A helical minibinder against proteasome assembly chaperone 3

The target is proteasome assembly chaperone 3 from the PX clade, a member of a protein family that helps build the proteasome core. Its binding site is a face of beta strands and their adjoining loops.

Target sequence: MEQAVRQGALELHGITTEIVVQSFSDRTMVNVTQLEKMGTMLLVTSEASGMGGRSFNVKTLLGRRDDPLLLVYARQLAEQMRLDHPLLLAIALKEEGRDSATFAAVVNKVLALGQ

Starting binder, 73 residues long: SLKERLRAQIAEIQGQILELVAQASENAGKIDKAAGDGDPKELAKAKATEAALEKKPWKRLRQLTSVVDRLNQ

Predicted structure:
């Protein structure tokens, strides 16, 4: 039977990003950390919103409620992972790890682990 | 067998993580309500709970990944 925990890491510009993906029956949990902590925890739910569209609601469960980059991560992952249940994202980034190349690399790694 | 014990440990740690998530979700609702009500005492209380909740899940996550590494050996 399918074991639901996958993990990996990537190294960019001297920063290690650790990634864990846990698949539960009713949600998927993703951890992304450059700081050896859970960071901000976001719950992402989706709603059908007419023909061919989905909208995402993002709720902060822990941490910062006003960090636009983390909302972008949450929405991008929810869209690209194509989950049929909520995404729970816990994410902790160093200030120097907030660049666009890191964003792209992290998204791709999460998608690969979620396969 | 060893693999069966490791899988049981993984499930146990995952349950502990989900319980902490449930507590965080409940407390986030309390923060929202206290802020909306303009109740500084309840807001401070819920924020203290939030700070306590931010510390625990990382240790569980490190335990989880350690056991997963052993399972995949």
């Amino acid at each position: 039977m399918e074991q639901a925990v996958r993990q990996g890491a990537l190294e960019l510009h001297g920063i290690t990003t650790e990634i864990v993906v846990q698949s539960f029956s009713d949600r998927t949990m993703v951890n992304v950390t450059q700081l050896e902590k859970m960071g901000t925890m976001l719950l992402v739910t989706s709603e059908a919103s007419g023909m061919g569209g989905r909208s995402f609601n993002v709720k902060t469960l822990l941490g910062r409620r006003d960090d636009p980059l983390l909302l972008v991560y949450a929405r991008q992952l929810a869209e690209q992972m194509r989950l049929d249940h909520p995404l729970l994202l816990a994410i902790a980034l160093k200030e120097e790890g907030r660049d666009s190349a890191t964003f792209a690399a992290v998204v791709n790694k999460v998608l690969a682990l979620g396969q | 067998s060893l693999k069966e014990r490791l899988r049981a440990q993984i499930a146990e740690i995952q349950g502990q993580i989900l319980e902490l998530v449930a507590q965080a979700s409940e407390n986030a609702g309390k923060i929202d309500k206290a802020a909306g009500d303009g109740d500084p005492k309840e807001l401070a209380k819920a924020k203290a709970t939030e700070a306590a909740l931010e510390k625990k899940p990382w240790k569980r996550l490190r335990q989880l990944t350690s056991v997963v590494d052993r399972l995949n050996q």

The binder meets the site with two helices. All structures and outcomes here are computed rather than measured, and shifts in binding reflect how a model judges each predicted interface. Each variant is made from and compared with the parent sequence, the best design so far.

The first variant combines Leu64Lys and Asp69Ala in the second helix, where Leu64 rests on target Val5 and Gln22 and Asp69 hydrogen-bonds to target Gln7. Predicted affinity falls sharply. The lysine keeps Val5 and bonds to Gln22, which loses its bond to binder Gln14, while the alanine lets go of Gln7. Either change could be responsible.

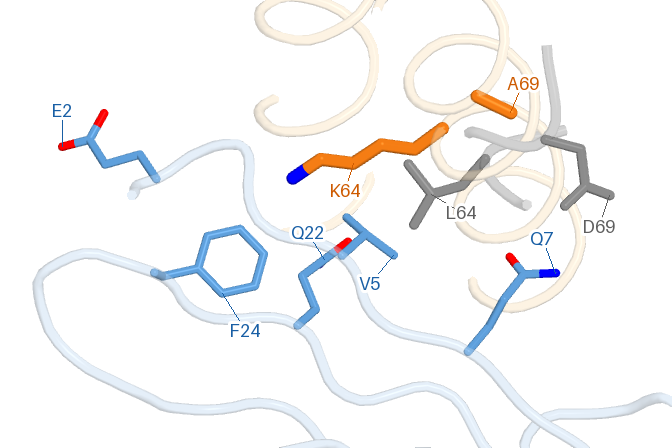
Leu64Lys and Asp69Ala near target Val5, Gln7 and Gln22, with old side chains gray, new ones orange and target residues blue. Dashes in these pictures mark polar contacts in a single prediction; the description keeps to bonds found in a majority of the models.

Leu61Met and Leu64His alter the same leucine and its neighbor Leu61, which touches target Val20, Asn31 and Met38. This variant ranks far worse. The methionine trades Val20 for target Met29, and the histidine leaves target Val5 to lie against Gln22 and Phe24. Its hydrogen bond to Gln22 may be poor compensation for uncovering the valines.

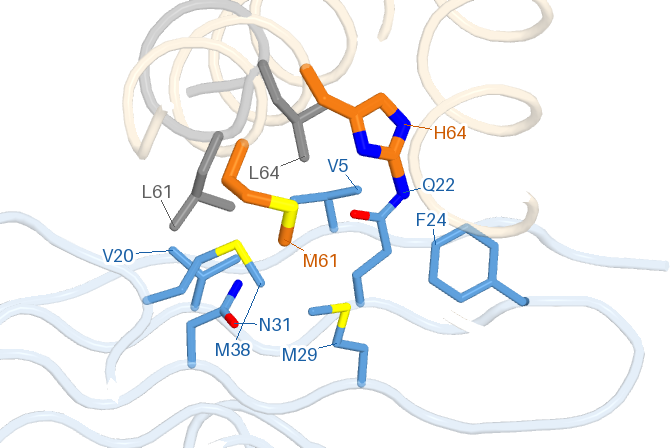
Leu61Met and Leu64His with target Val5, Val20, Gln22 and Met29.

Leu71His changes a second-helix residue with no lasting target contact. Predicted affinity is essentially unchanged. The histidine finds no steady partner either, and the parent sequence stays.

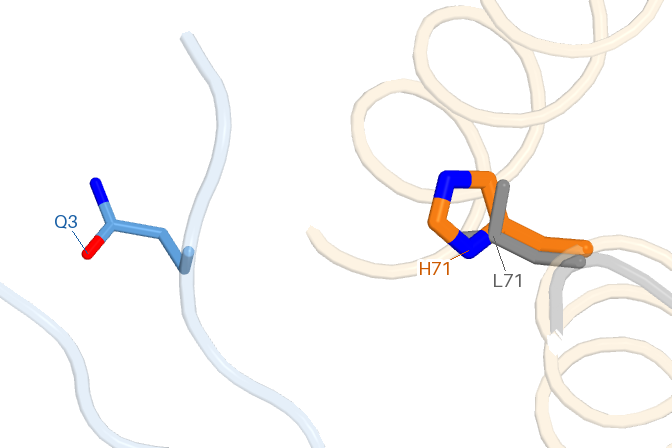
Leu71His near target Gln3.

In the first helix, Gln14Ala and Leu18Ala shorten residues that lie on target Phe24, with Gln14 also bonding to target Gln22 and Leu18 touching target Arg27. Predicted binding is much weaker. The binder can no longer be placed reliably, which suggests that at least one of these side chains helps anchor it.

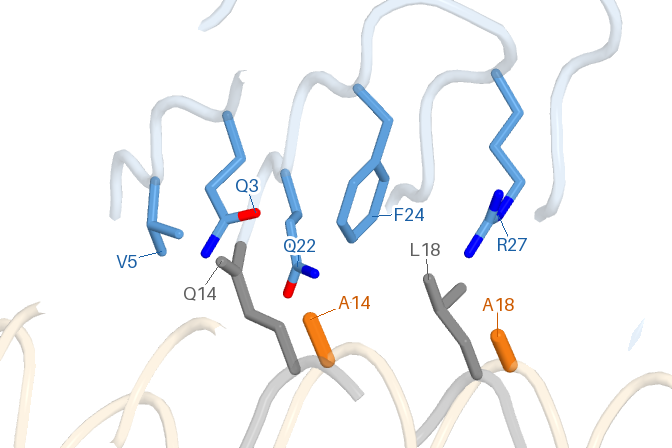
Gln14Ala and Leu18Ala with target Gln22, Phe24 and Arg27.

Arg7His and Ala28Lys also fall in the first helix, where Arg7 has no steady partner and Ala28 touches target Leu61. The pair ranks worse. His7 stays free, while Lys28 reaches target Lys59 and Leu61 and comes close to target Arg65. Repulsion between positive charges is a plausible cause.

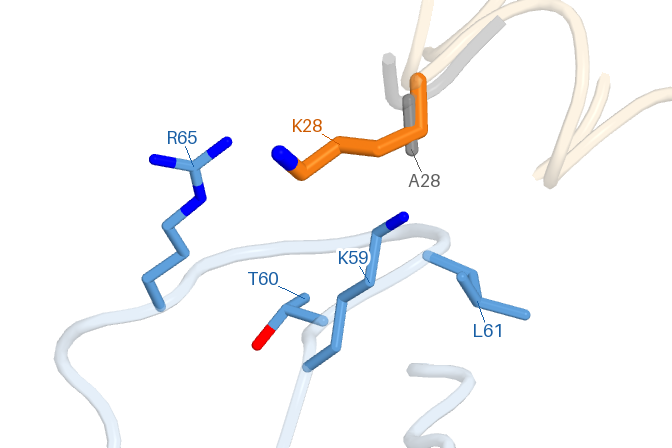
Ala28Lys with target Lys59, Leu61 and Arg65.

Ser25His replaces a small first-helix residue lying against target Leu61. Predicted affinity rises, and the variant becomes the parent sequence. The histidine keeps Leu61 and extends to target Lys59, so its ring probably covers more of this strand without bringing a full positive charge.

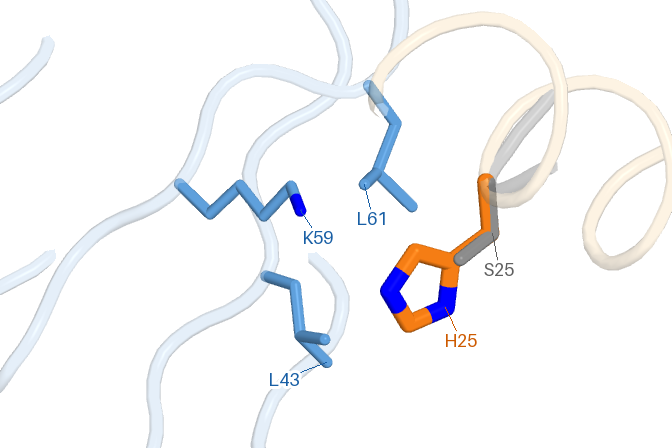
Ser25His with target Leu43, Lys59 and Leu61.

Glu50Met exchanges a second-helix glutamate that touches target Leu62 and hydrogen-bonds to the backbone of target Gly63. The change is expected to hurt considerably. Methionine retains Leu62 but loses the bond, suggesting that this loop calls for a good hydrogen-bond acceptor.

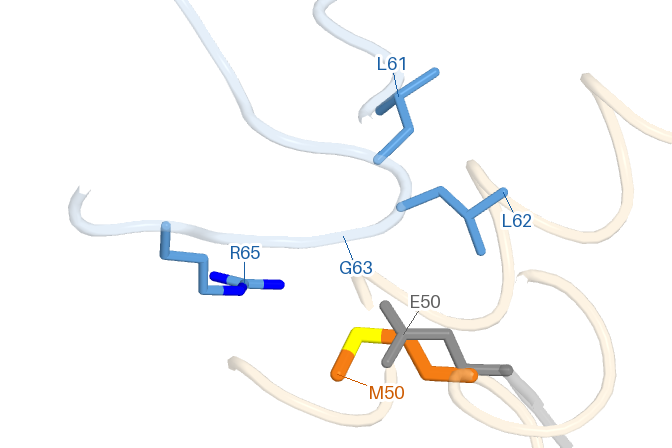
Glu50Met with target Leu62, Gly63 and Arg65.

Ala28Leu and Leu53Tyr enlarge the alanine on target Leu61 and a second-helix leucine that only grazes target Leu62. Predicted affinity is lower. Leu28 adds contact with target Arg65 and Tyr53 settles on Leu62, so the contacts offer no clear explanation, although crowding at position 28 would fit the lysine result too.

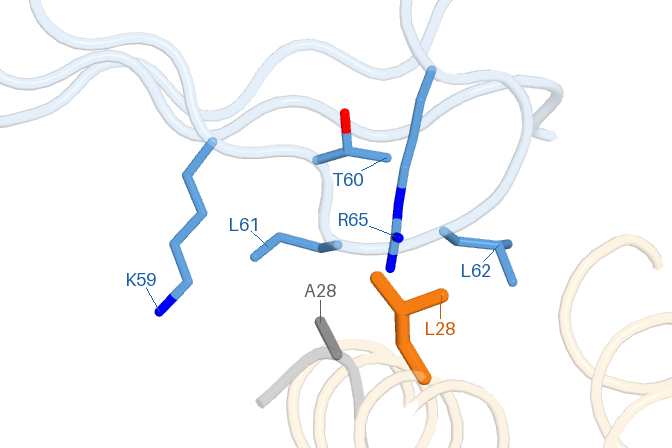
Ala28Leu with target Leu61, Leu62 and Arg65.

Gln14Arg and Pro57Phe change one residue in each helix. Gln14 bonds to target Gln22 and rests on Phe24, while Pro57 touches target Met38. Predicted binding is stronger, and both changes join His25 in the parent sequence. Arg14 keeps the glutamine's contacts and adds a hydrogen bond to the backbone of target Ser23. Phe57 nestles among target Met29, Met38, Met41 and Leu62, a flexible, nonpolar patch well suited to an aromatic ring. The gain may come from either change or both.

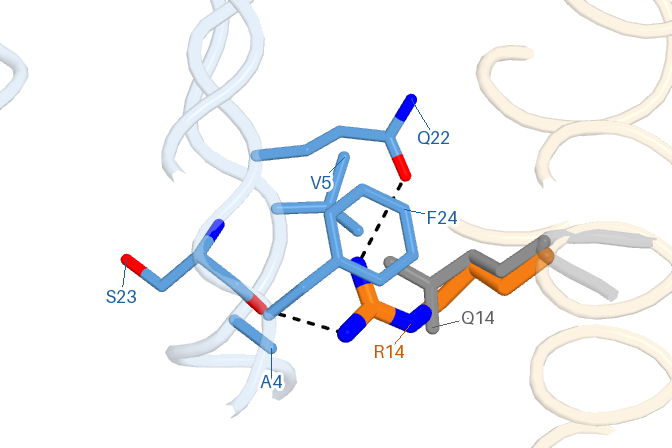
Gln14Arg with target Gln22, Ser23 and Phe24.

Leu64Phe puts a ring where leucine meets target Val5 and Gln22. Predicted affinity falls. The ring has the same partners, but binder Glu50 and Glu54 lose hydrogen bonds to the target backbone, and binder Asp32 loses a salt bridge to target Arg65. The added bulk may shift the whole binder.

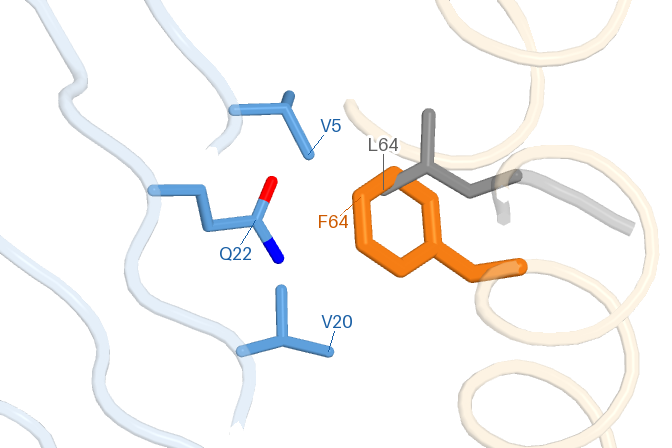
Leu64Phe with target Val5, Val20 and Gln22.

Phe57Tyr adds a hydroxyl to the ring lying among the target's methionines and Leu62. The variant ranks about the same and is not kept. Tyrosine bonds to target Asn31 but gives up Leu62, and these effects may cancel.

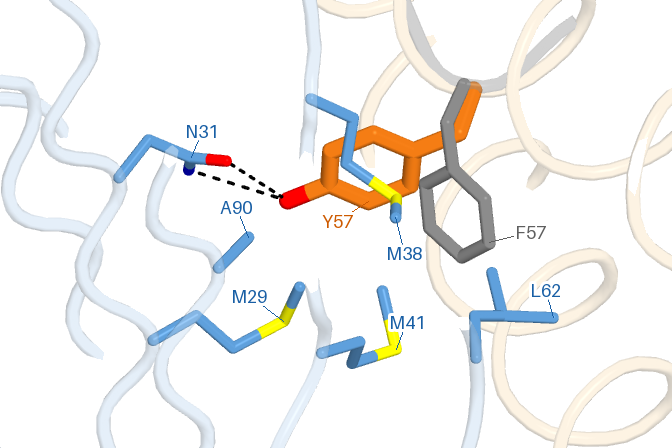
Phe57Tyr with target Met29, Asn31, Met38, Met41 and Leu62.

Arg14Asn and Leu71Ala shorten the arginine that spans target Gln22, Ser23 and Phe24, and a leucine that now touches target Glu2. Predicted binding is weaker. Asn14 holds Gln22 and Phe24 but misses the Ser23 backbone, and Ala71 loses Glu2. Reduced reach at position 14 is a likely cause, though it is not tested alone.

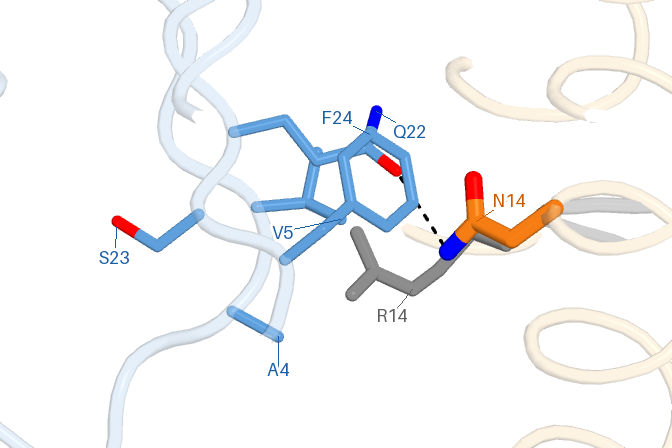
Arg14Asn with target Gln22, Ser23 and Phe24.

Val21Met lengthens a first-helix residue resting on target Leu88. Predicted affinity holds level, and valine stays. Methionine adds target Phe24, Arg27 and Met29, but binder Ile17 loses Met29, so the new contacts may partly just replace old ones.

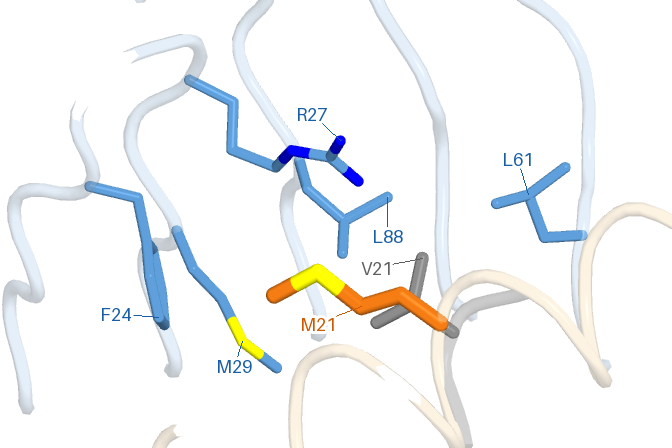
Val21Met with target Phe24, Arg27, Met29 and Leu88.

Leu71Val trims the leucine beside target Glu2. Predicted binding is about as strong as before, and the parent sequence stands. Valine has no steady partner, which implies that the Glu2 contact matters little and points back to position 14 in the earlier pair.

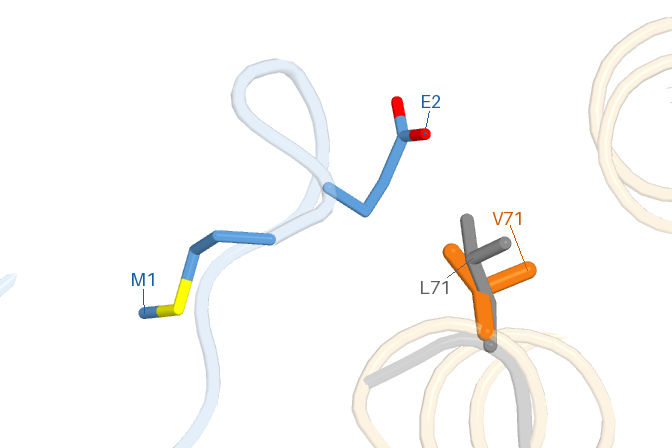
Leu71Val near target Met1 and Glu2.

Arg7Asn replaces the first-helix arginine that lacks a stable target contact. The change is predicted to be neutral and is set aside. Asparagine merely brushes target Met1. Such tolerance makes Ala28Lys the likelier cause of the earlier loss alongside Arg7His.

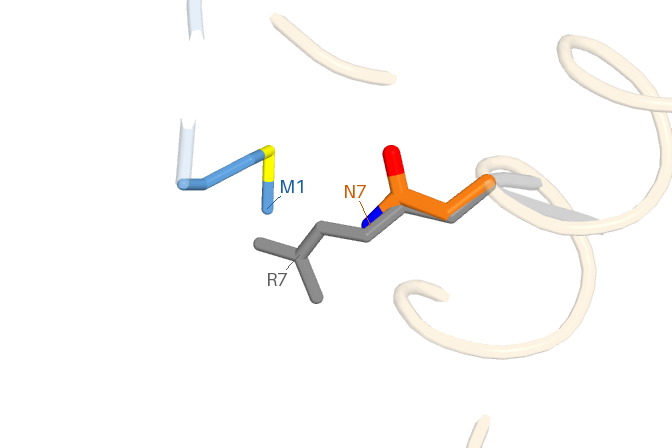
Arg7Asn near target Met1.

Leu53Phe enlarges the residue that skims target Leu62. The ranking hardly moves, so leucine remains. The ring makes equally slight contact, as expected at the rim of an interface.

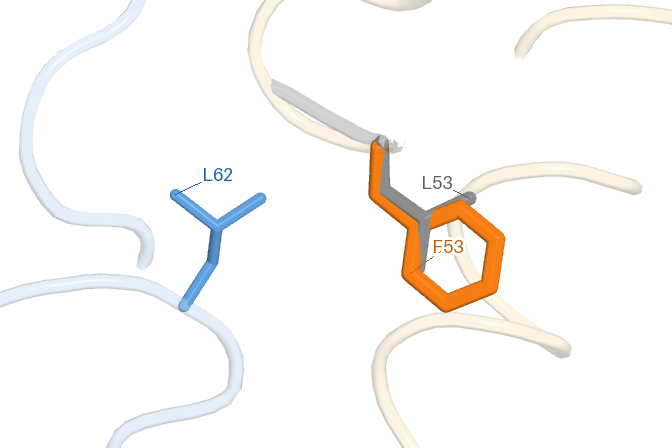
Leu53Phe near target Leu62.

Ala24Arg introduces a long, charged side chain where the first helix lies against target Leu62. Predicted affinity is much lower. Arginine still touches Leu62, but binder His25 and Asp32 lose target Lys59, and binder Ala28 loses target Leu61. It probably wedges this end of the helix away from the strand.

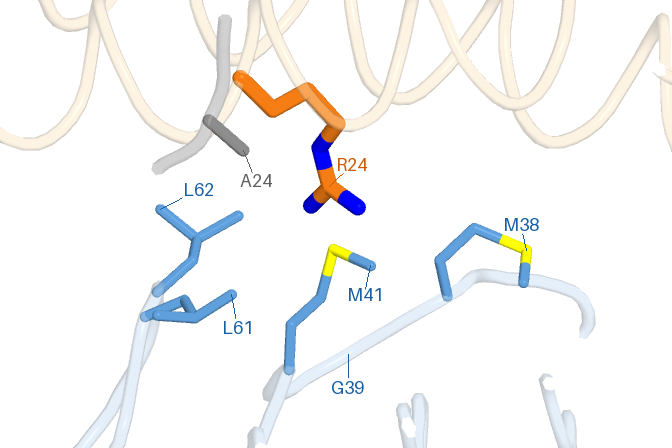
Ala24Arg with target Met38, Met41, Leu61 and Leu62.

Leu53Gly and Leu64Ile remove the side chain near target Leu62 and reshape the one on target Val5 and Gln22. Predicted affinity is little changed, and neither change is adopted. Gly53 remains marginal, while Ile64 keeps Val5 but not Gln22. An aliphatic residue of leucine's size appears sufficient there.

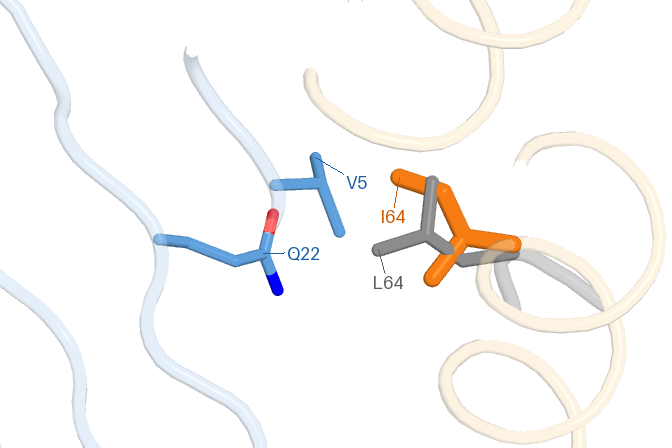
Leu64Ile with target Val5 and Gln22.

The best design carries Gln14Arg, Ser25His and Pro57Phe. It ranks far better than the starting binder, and its interface is predicted with confidence.

Final sequence: SLKERLRAQIAEIRGQILELVAQAHENAGKIDKAAGDGDPKELAKAKATEAALEKKFWKRLRQLTSVVDRLNQ

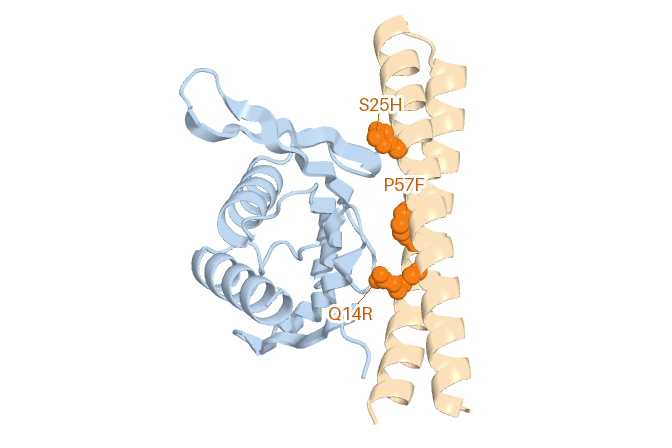
The final complex, with the target pale blue, the binder pale orange and the side chains from Gln14Arg, Ser25His and Pro57Phe as orange spheres.

Against this target, the predictions favor a nonpolar center held by polar contacts at its edges. In the center, they favor phenylalanine or tyrosine at binder position 57 among the target's methionines, and leucine or isoleucine at 64 on target Val5. Binder Leu18, Trp58 and Leu61 supply further packing, though none is tested alone. At the edges, they favor a long hydrogen-bond donor at 14 for target Gln22 and Ser23, histidine at 25 across target Lys59 and Leu61, and glutamate at 50 for the target's Gly63 backbone and nearby Arg65. The gains at 14 and 57 are established only as a pair.

Binder positions 24 and 28 are best kept small, while 7, 53 and 71 tolerate substitution with little predicted effect. The predictions disfavor bulky or positively charged residues at 24 and 28, rings or charge at 64, a nonpolar residue at 50, and cutting 14 and 18 back to alanine together.